# Fitting a minibinder to the epsilon subunit of CO dehydrogenase/acetyl-CoA synthase

The surface to be covered has a helix bearing two adjacent tyrosines and a mix of polar and nonpolar side chains, with nearby loops offering more tyrosines, an arginine and a lysine. It belongs to our target, the epsilon subunit of the CO dehydrogenase/acetyl-CoA synthase complex from Methanosarcinales.

Target sequence: MSEEVTKMNIPFDIGNISGPEMGRVATPEAIGRAIKTAKRPLLVVGSEILEDGLIDTAIAIGKKGVPIAATAHSMQGFVGAGYTDNVHLVGLHELANNIKSPDWMGFDGEGGYDLVAVLGGIYYSTSQFLIAIKNCAIDPIVRGVSIDRYYHIAARMTFDNISRKRTDEFKEMLGRVVQSI

The binder has 72 residues, forming two helices joined by an acidic loop.

Starting binder: QRDEERLEILQEMLKILKKQMKKKQKKLEKNDDDDDDDEEVEKIFRIMMSLIRIYDFVFRQYFKVRNDIERN

This is the structural model for those sequences.
Amino acid sequence: MSEEVTKMNIPFDIGNISGPEMGRVATPEAIGRAIKTAKRPLLVVGSEILEDGLIDTAIAIGKKGVPIAATAHSMQGFVGAGYTDNVHLVGLHELANNIKSPDWMGFDGEGGYDLVAVLGGIYYSTSQFLIAIKNCAIDPIVRGVSIDRYYHIAARMTFDNISRKRTDEFKEMLGRVVQSI
Amino acid sequence: QRDEERLEILQEMLKILKKQMKKKQKKLEKNDDDDDDDEEVEKIFRIMMSLIRIYDFVFRQYFKVRNDIERN
């Protein structure tokens, strides 16, 4: 805990921070099946999709019929690959606000999404996004899941940490996700 | 009034936590490449996870207070 947080006049008792609300570590197949069975899944990608060939995974998921919400930096990769038809430019803050709104009509005018999967975001930004979904997108419930390499406590399903030294293992796991959609 | 003061405090806590998480993100990125000391990367990640848990809790309190204001 940072010194600044502990010194503030806190309007709640810090001892009431609930025990671990941990995202469940899940297999690639379990996450892929969750995406497959979702009524309206959405893939959310960030700038790190441009590294390690992750753009190919995002495109493969998109080709399975999953729309893609892409931040400005990640959109360059989709333009460069010639895959943009079901890729939608949006910032994470705006996207979170849209997803939590029951009035949002989605990217296709058919309504919101019941599952959002994250890949290739900057870790703290992705964490903030998943926290917003978990806590605010509750009527109806939107499930946040992660196929990023780092553990996300606010995702319902997540991988455990996969260091950058283990990128080949990470990419193999992503292939298994795609196979299960 | 008092609920508005609470909301402002919670909002400032979220800003501080965001800044701290950003600092730890930068350290993680520097140490995650070819660093032979995986122990340091693990320490950074544990701190990051603590900040994220606190952020999650403060975020929930922020929306609880905000919703109470909207209901009167």

Each step makes replacements in the current lead, the best binder so far. All structures and outcomes are computed rather than measured, and may be mistaken.

## Step 1

Q: Binder Asp32 pairs with target Arg164, Tyr55 hydrogen-bonds to target Gln128, and Asp56 engages target Lys134 and Asn135. Does Asp32→Glu/Tyr55→His/Asp56→Trp retain, exceed or fall short of the starting design's binding?

A: It is predicted to fall far short, with no reliable pose. Trading Asp56's salt bridge for a bulky ring may hurt, but the replacements cannot be separated.

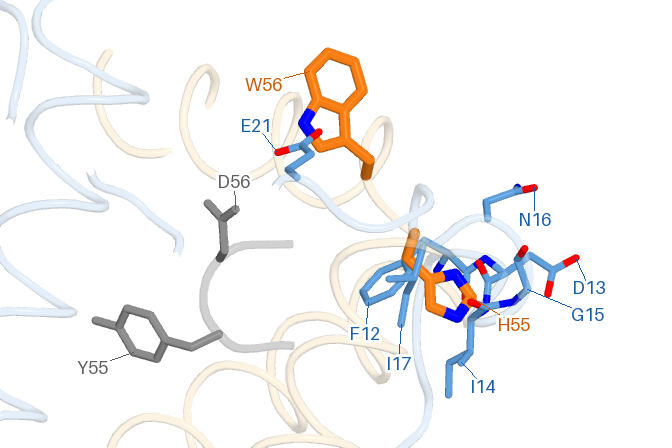
Asp56→Trp/Tyr55→His is overlaid on the earlier pose, with old side chains gray, new ones orange, and target residues, including Phe12 and Ile17, blue. Only one of the repeated predictions is pictured each time, with dashes for its possible hydrogen bonds; some don't hold up in repeat predictions, and the text doesn't count them.

## Step 2

Q: Binder Tyr55, Arg60 and Phe63 touch target Gln128, Asn135 and Cys136, respectively. Can Tyr55→Lys/Arg60→Thr/Phe63→Val out-bind the current lead?

A: No, modelled binding is weaker, and the placement is uncertain. Removing two aromatic rings may cost nonpolar packing.

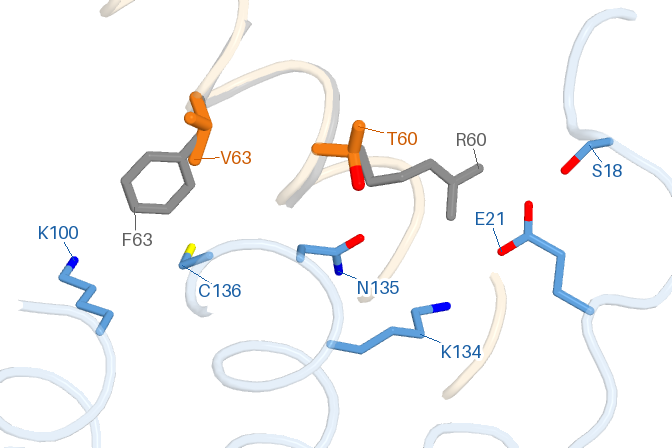
Arg60→Thr/Phe63→Val is overlaid on the earlier pose beside target Asn135 and Cys136.

## Step 3

Q: Binder Lys22 rests on target Tyr124, Phe45 on target Tyr123 and Asn161, and Arg53 on target Ile153. Might Lys22→Glu/Phe45→Ile/Arg53→Asn bind more poorly?

A: Yes, poorer binding is expected. No dependable pose emerges; perhaps the shorter side chains cannot reach those partners.

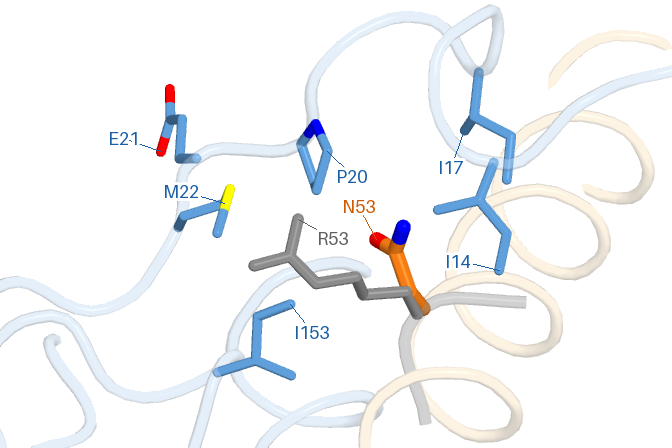
Arg53→Asn appears with target Ile14, Ile17 and Ile153.

## Step 4

Q: Binder Arg2, at the start of the first helix, has no lasting target contact. Does Arg2→Met raise binding?

A: It doesn't; it lowers predicted binding sharply and leaves the pose unresolved. The contacts do not explain this.

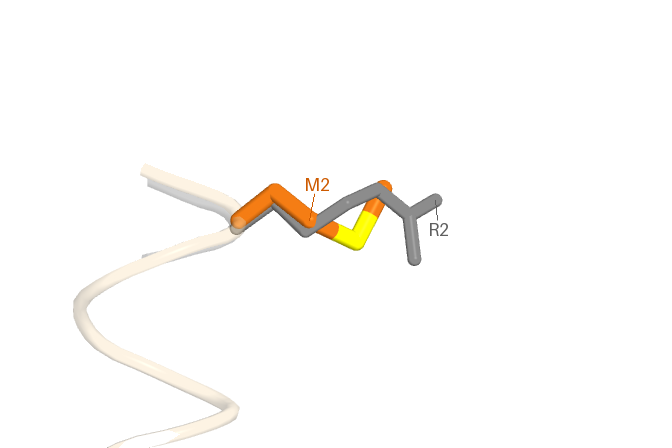
Arg2→Met is overlaid on the earlier pose, with no target residue close enough to draw.

## Step 5

Q: Binder Ile9 has no steady target partner, Met13 lies against target Met8, and Asp36 grazes target Lys165. Would Ile9→Glu/Met13→Gln/Asp36→Tyr improve, impair or maintain binding?

A: It is expected to impair it greatly, and the pose is unreliable. Making two nonpolar positions polar might disturb the first helix's packing.

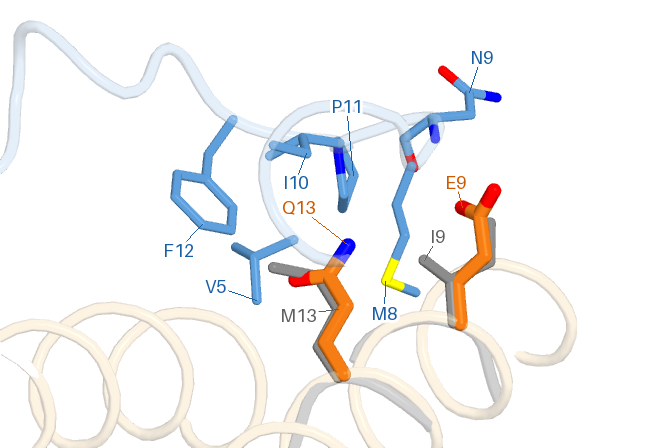
Met13→Gln/Ile9→Glu is overlaid on the earlier pose near target Val5 and Met8.

## Step 6

Q: Binder Tyr55 lies against target Gln128 and Ile131, hydrogen-bonding to the former. Does Tyr55→Phe retain, exceed or fall short of the current lead's binding?

A: It falls far short in the prediction, with no trustworthy placement. Only a hydroxyl is removed, so that group appears important.

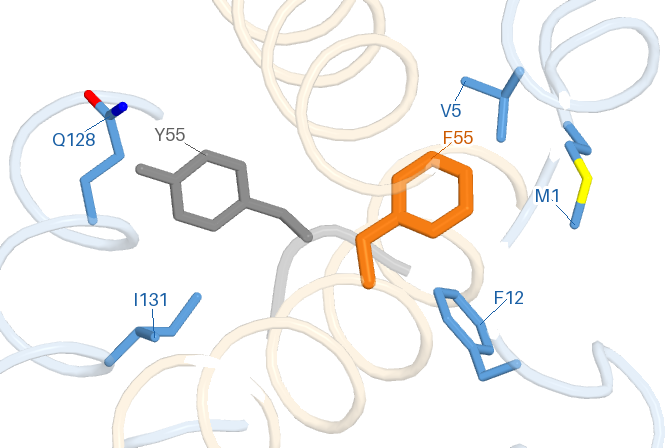
Tyr55→Phe is overlaid on the earlier pose beside target Gln128 and Ile131.

## Step 7

Q: Binder Ile44, in the second helix, makes no consistent target contact. Can Ile44→Ala out-bind the current lead?

A: No, computed binding drops, and the pose is uncertain. Target contacts offer no reason, though isoleucine may support the binder's own fold.

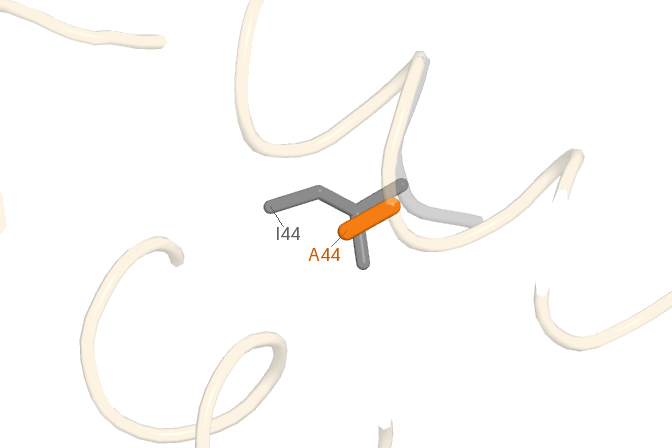
Ile44→Ala appears with no target residue within drawing distance.

## Step 8

Q: Binder Gln25 sits against target Ile122, Tyr123 and Tyr124, hydrogen-bonding to both tyrosines' backbone. Might Gln25→Asp bind more poorly?

A: No; it is predicted to bind better, and becomes the current lead. Asp25 gives up target Ile122 but keeps the backbone bonds, plausibly because a carboxylate suits the exposed amide groups where a helix begins. Binder Leu28 now meets target Tyr150, and Asp32 reaches target Ser163 and the Arg164 backbone.

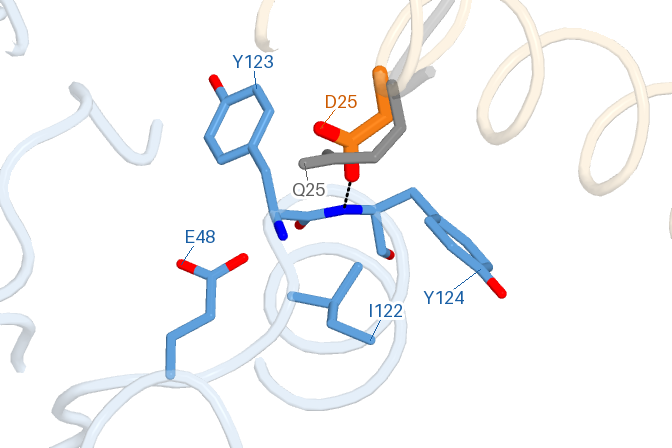
Gln25→Asp appears with target Ile122, Tyr123 and Tyr124.

## Step 9

Q: Binder Lys18 touches target Tyr124 and Gln128, Asp33 brushes target Lys165, and Ile52 meets target Tyr123 and Ser127. Does Lys18→Thr/Asp33→Lys/Ile52→Val raise binding?

A: It does, by a large predicted margin, and all three are carried forward. Thr18 stays against target Tyr124 and hydrogen-bonds to target Gln128, Lys33 lies along target Arg164, and Val52 makes only light contact. The new hydrogen bond may help, though its share is unknown.

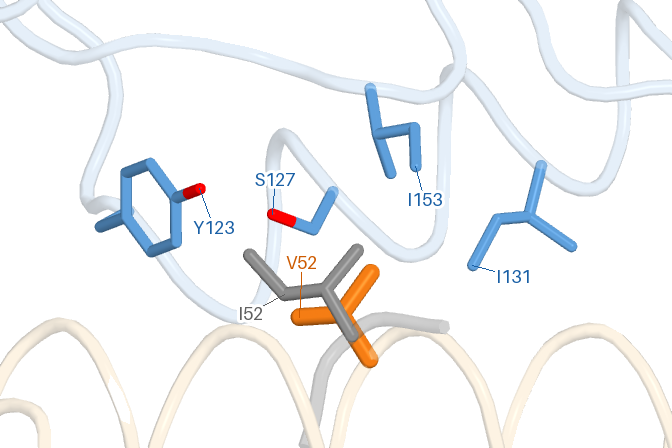
Ile52→Val appears among target Tyr123, Ser127, Ile131 and Ile153.

## Step 10

Q: Binder Thr18 bonds to target Gln128, Gln20 has no regular target partner, and Arg53 touches target Ile14 and Ile153. Would Thr18→Lys/Gln20→Arg/Arg53→Lys improve, impair or maintain binding?

A: Impaired binding is expected. Lys18 loses the hydrogen bond to target Gln128, although binder Tyr55 regains one. Arg20 finds no partner, and Lys53 keeps only target Ile153. This fits a preference for Thr18 without proving it.

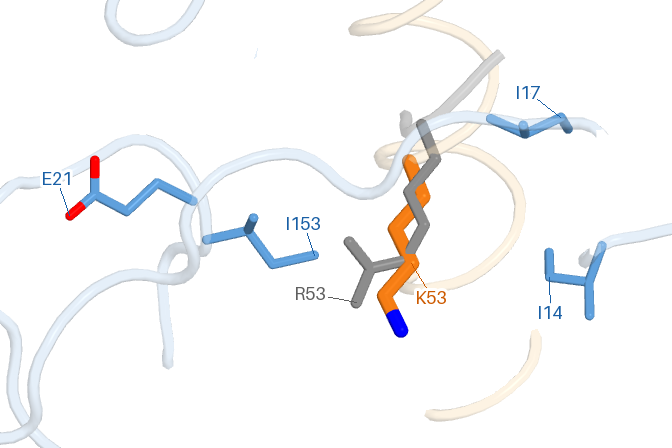
Arg53→Lys appears with target Ile14 and Ile153.

## Step 11

Q: Binder Met21 covers target Tyr124, Leu28 meets target Tyr150, and Glu29 sits near the like-charged target Glu48 and Glu51. Does Met21→Tyr/Leu28→Phe/Glu29→Gln retain, exceed or fall short of the current lead's binding?

A: It retains about the same modelled binding and is not adopted. Tyr21 hydrogen-bonds to target Ser127 and Gln29 to target Arg164, while Phe28 keeps target Tyr150. However, binder Asp25 loses its bond to target Tyr123, so gains and losses may cancel.

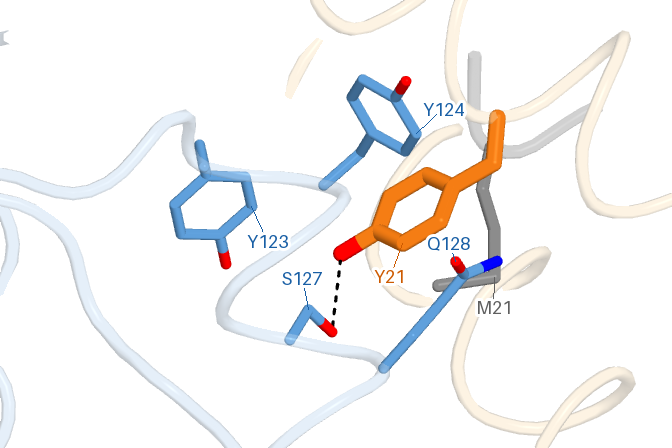
Met21→Tyr appears with target Tyr123, Tyr124 and Ser127.

## Step 12

Q: Binder Lys33 lies along target Arg164. Can Lys33→Phe out-bind the current lead?

A: No, it is predicted to fall short. Phe33 makes no lasting contact, and binder Leu28 leaves target Tyr150, although Asp32 gains a salt bridge to target Arg164. Lysine's long, flexible chain may fit here better than a rigid ring.

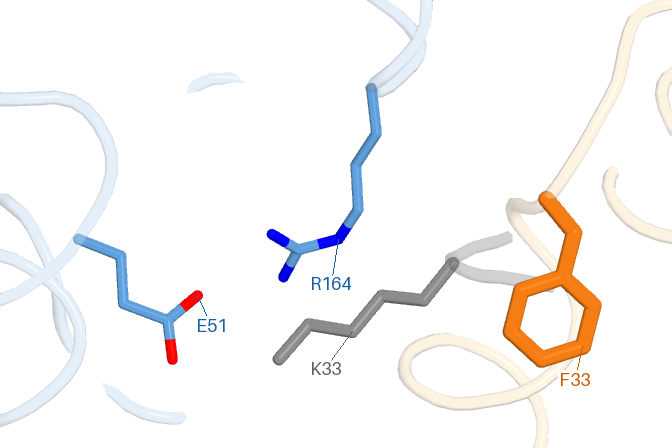
Lys33→Phe appears with target Glu51 and Arg164.

## Step 13

Q: Binder Leu28 touches target Tyr150, Val52 skims the patch around target Ser127, and Ile54 grazes target Asn9. Might Leu28→Met/Val52→Ile/Ile54→Val bind more poorly?

A: No; similar binding is expected, and the current lead stays. Met28 adds target Tyr123, Ile52 presses on target Tyr123 and Ser127, and Val54 loses contact. Extra packing here seems to buy little.

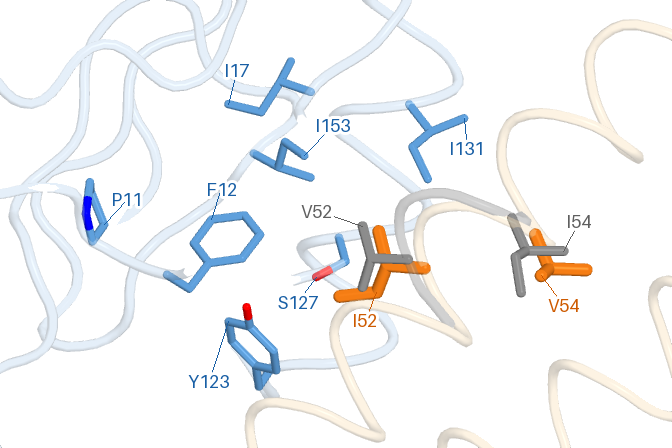
Val52→Ile/Ile54→Val appears with target Phe12, Tyr123 and Ser127.

## Step 14

Q: Asp35, in the binder's loop, brushes target Lys165, Tyr62 lacks a steady target contact, and Phe63 rests on target Cys136. Does Asp35→Ser/Tyr62→Lys/Phe63→Val raise binding?

A: It does in the prediction, and this becomes the current lead. The binder shifts: Ser35's backbone hydrogen-bonds to target Lys165, Asp32 bonds to target Ser163, and Glu29 meets target Arg164. Lys62 stays free, and Val63 only grazes target Cys136. Closer seating against the target loop may explain the gain.

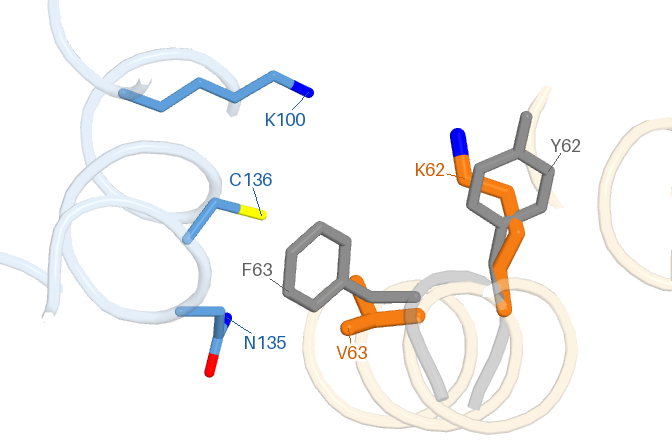
Phe63→Val/Tyr62→Lys appears with target Lys100, Asn135 and Cys136.

## Step 15

Q: Binder Phe45 and Met49 both contact target Tyr123 and Tyr151, while Arg60 touches target Asn135. Would Phe45→Lys/Met49→Leu/Arg60→Gln improve, impair or maintain binding?

A: It impairs computed binding. Lys45 touches only target Asn161, Leu49 trades target Tyr123 for Ile153, and Gln60 makes faint contact. The pose moves, breaking binder Thr18's bond to target Gln128. Lost packing around the tyrosines is a plausible cause.

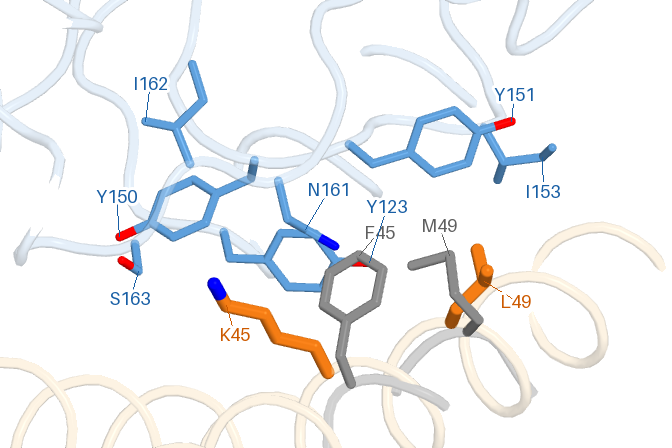
Phe45→Lys/Met49→Leu appears with target Tyr123, Tyr151, Ile153 and Asn161.

## Step 16

Q: Binder Lys33, Phe57 and Arg60 touch target Arg164, Ile17 and Asn135, respectively. Does Lys33→Gln/Phe57→Trp/Arg60→Val retain, exceed or fall short of the current lead's binding?

A: It is predicted to fall far short. Trp57 keeps its partner, but Gln33 disengages and Val60 nearly does. The binder shifts, pulling Met21 and Lys22 off target Tyr124. Lost contacts may contribute, as may valine's weak preference for helices.

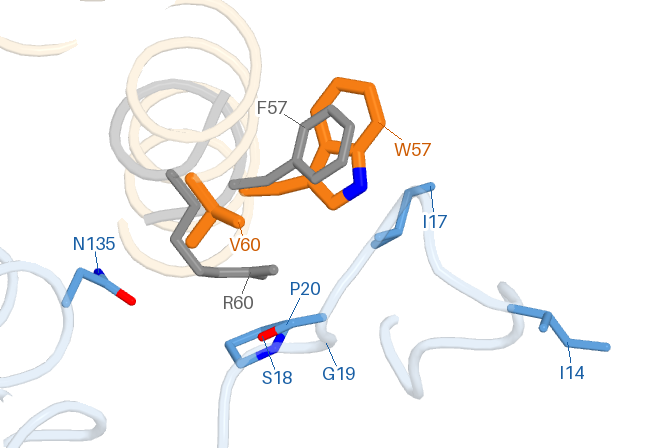
Arg60→Val/Phe57→Trp appears with target Ile17 and Asn135.

## Step 17

Q: Binder Met48 meets target Tyr123, Phe59 covers target Ile131, Ala132, Asn135 and Cys136, and Arg60 touches target Asn135. Can Met48→Leu/Phe59→Tyr/Arg60→Lys out-bind the current lead?

A: No, the prediction is roughly a tie, so none is kept. Leu48 holds target Tyr123, Tyr59 hydrogen-bonds to target Lys100, and Lys60 pairs with target Glu21 but nears the like-charged target Lys134. Repulsion and competition from water may offset the new bonds.

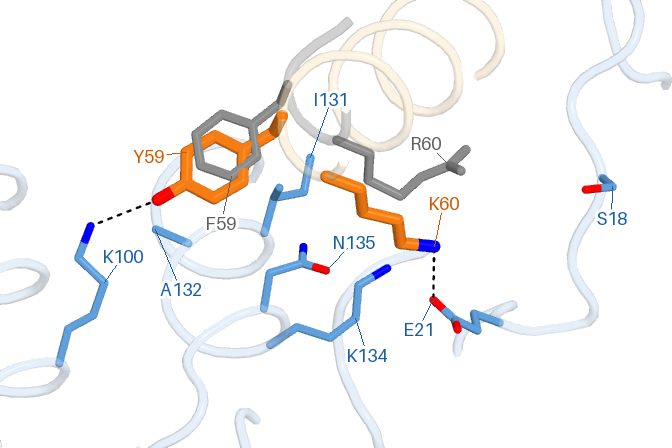
Phe59→Tyr/Arg60→Lys appears with target Glu21, Lys100 and Lys134.

## Step 18

Q: Binder Tyr55 now rests on target Gln128 and Ile131 without a hydrogen bond. Might Tyr55→Phe bind more poorly in this setting?

A: Yes, far poorer binding is expected. Phe55 keeps both partners, yet the binder moves: Thr18 loses its bond to target Gln128, and Met21 and Lys22 leave target Tyr124. The hydroxyl seems to matter even without a direct bond, for reasons the contacts do not reveal.

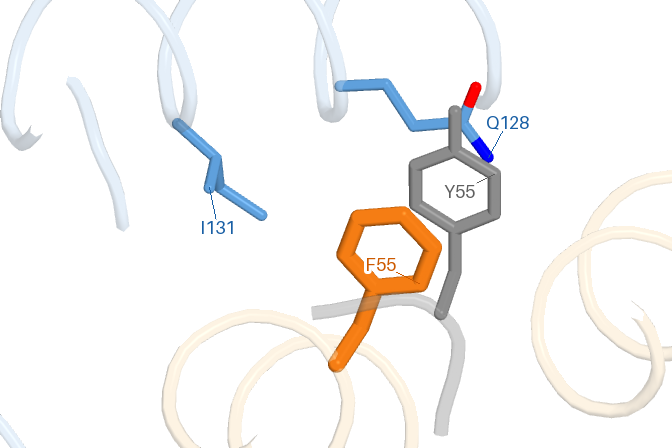
Tyr55→Phe appears with target Gln128 and Ile131.

## What this target wants

The best design is that of step 14, predicted to bind far better than the start, with a confidently modelled interface. It carries Lys18→Thr/Gln25→Asp/Asp33→Lys/Asp35→Ser/Ile52→Val/Tyr62→Lys/Phe63→Val.

Final binder: QRDEERLEILQEMLKILTKQMKKKDKKLEKNDKDSDDDEEVEKIFRIMMSLVRIYDFVFRQKVKVRNDIERN

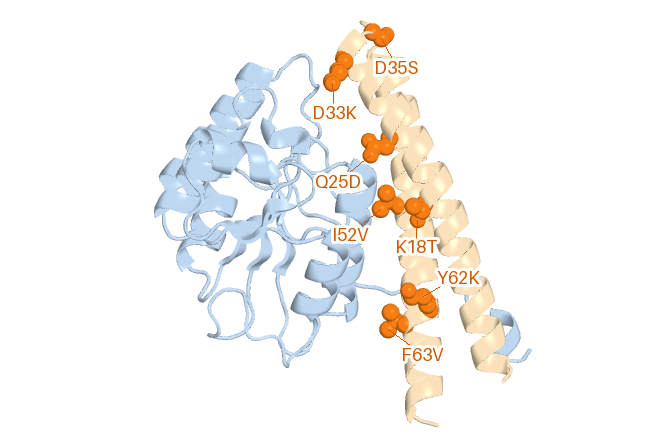
The final complex shows the target in pale blue and the binder in pale orange, with side chains changed from the start as orange spheres.

On the binder's first helix, the predictions favor aspartate at 25 against the backbone of target Tyr123 and Tyr124, the only gain traced to a single replacement. They also support lysine at 33 beside target Arg164, despite the shared charge, and, less directly, a small hydrogen-bonding residue at 18 facing target Gln128. Binder Asp32, Ser35 and Asp38 make polar contacts with the target loop from Ser163 to Lys165.

On the second helix, they favor tyrosine at 55 and nonpolar side chains at 45, 48 and 49 around target Tyr123. Binder Asp56 pairs with target Lys134, and an aromatic ring at 59 covers target Ile131, though neither position is tested alone.

The predictions discourage phenylalanine at binder positions 33 or 55, methionine at 2 and alanine at 44, even though the last two positions lack steady target contacts. Combined replacements also caution against charge at 45, bulk at 56 and shortening Arg60 to a neutral residue. Above all, they favor preserving the binder's hold on target Tyr123, Tyr124 and Gln128.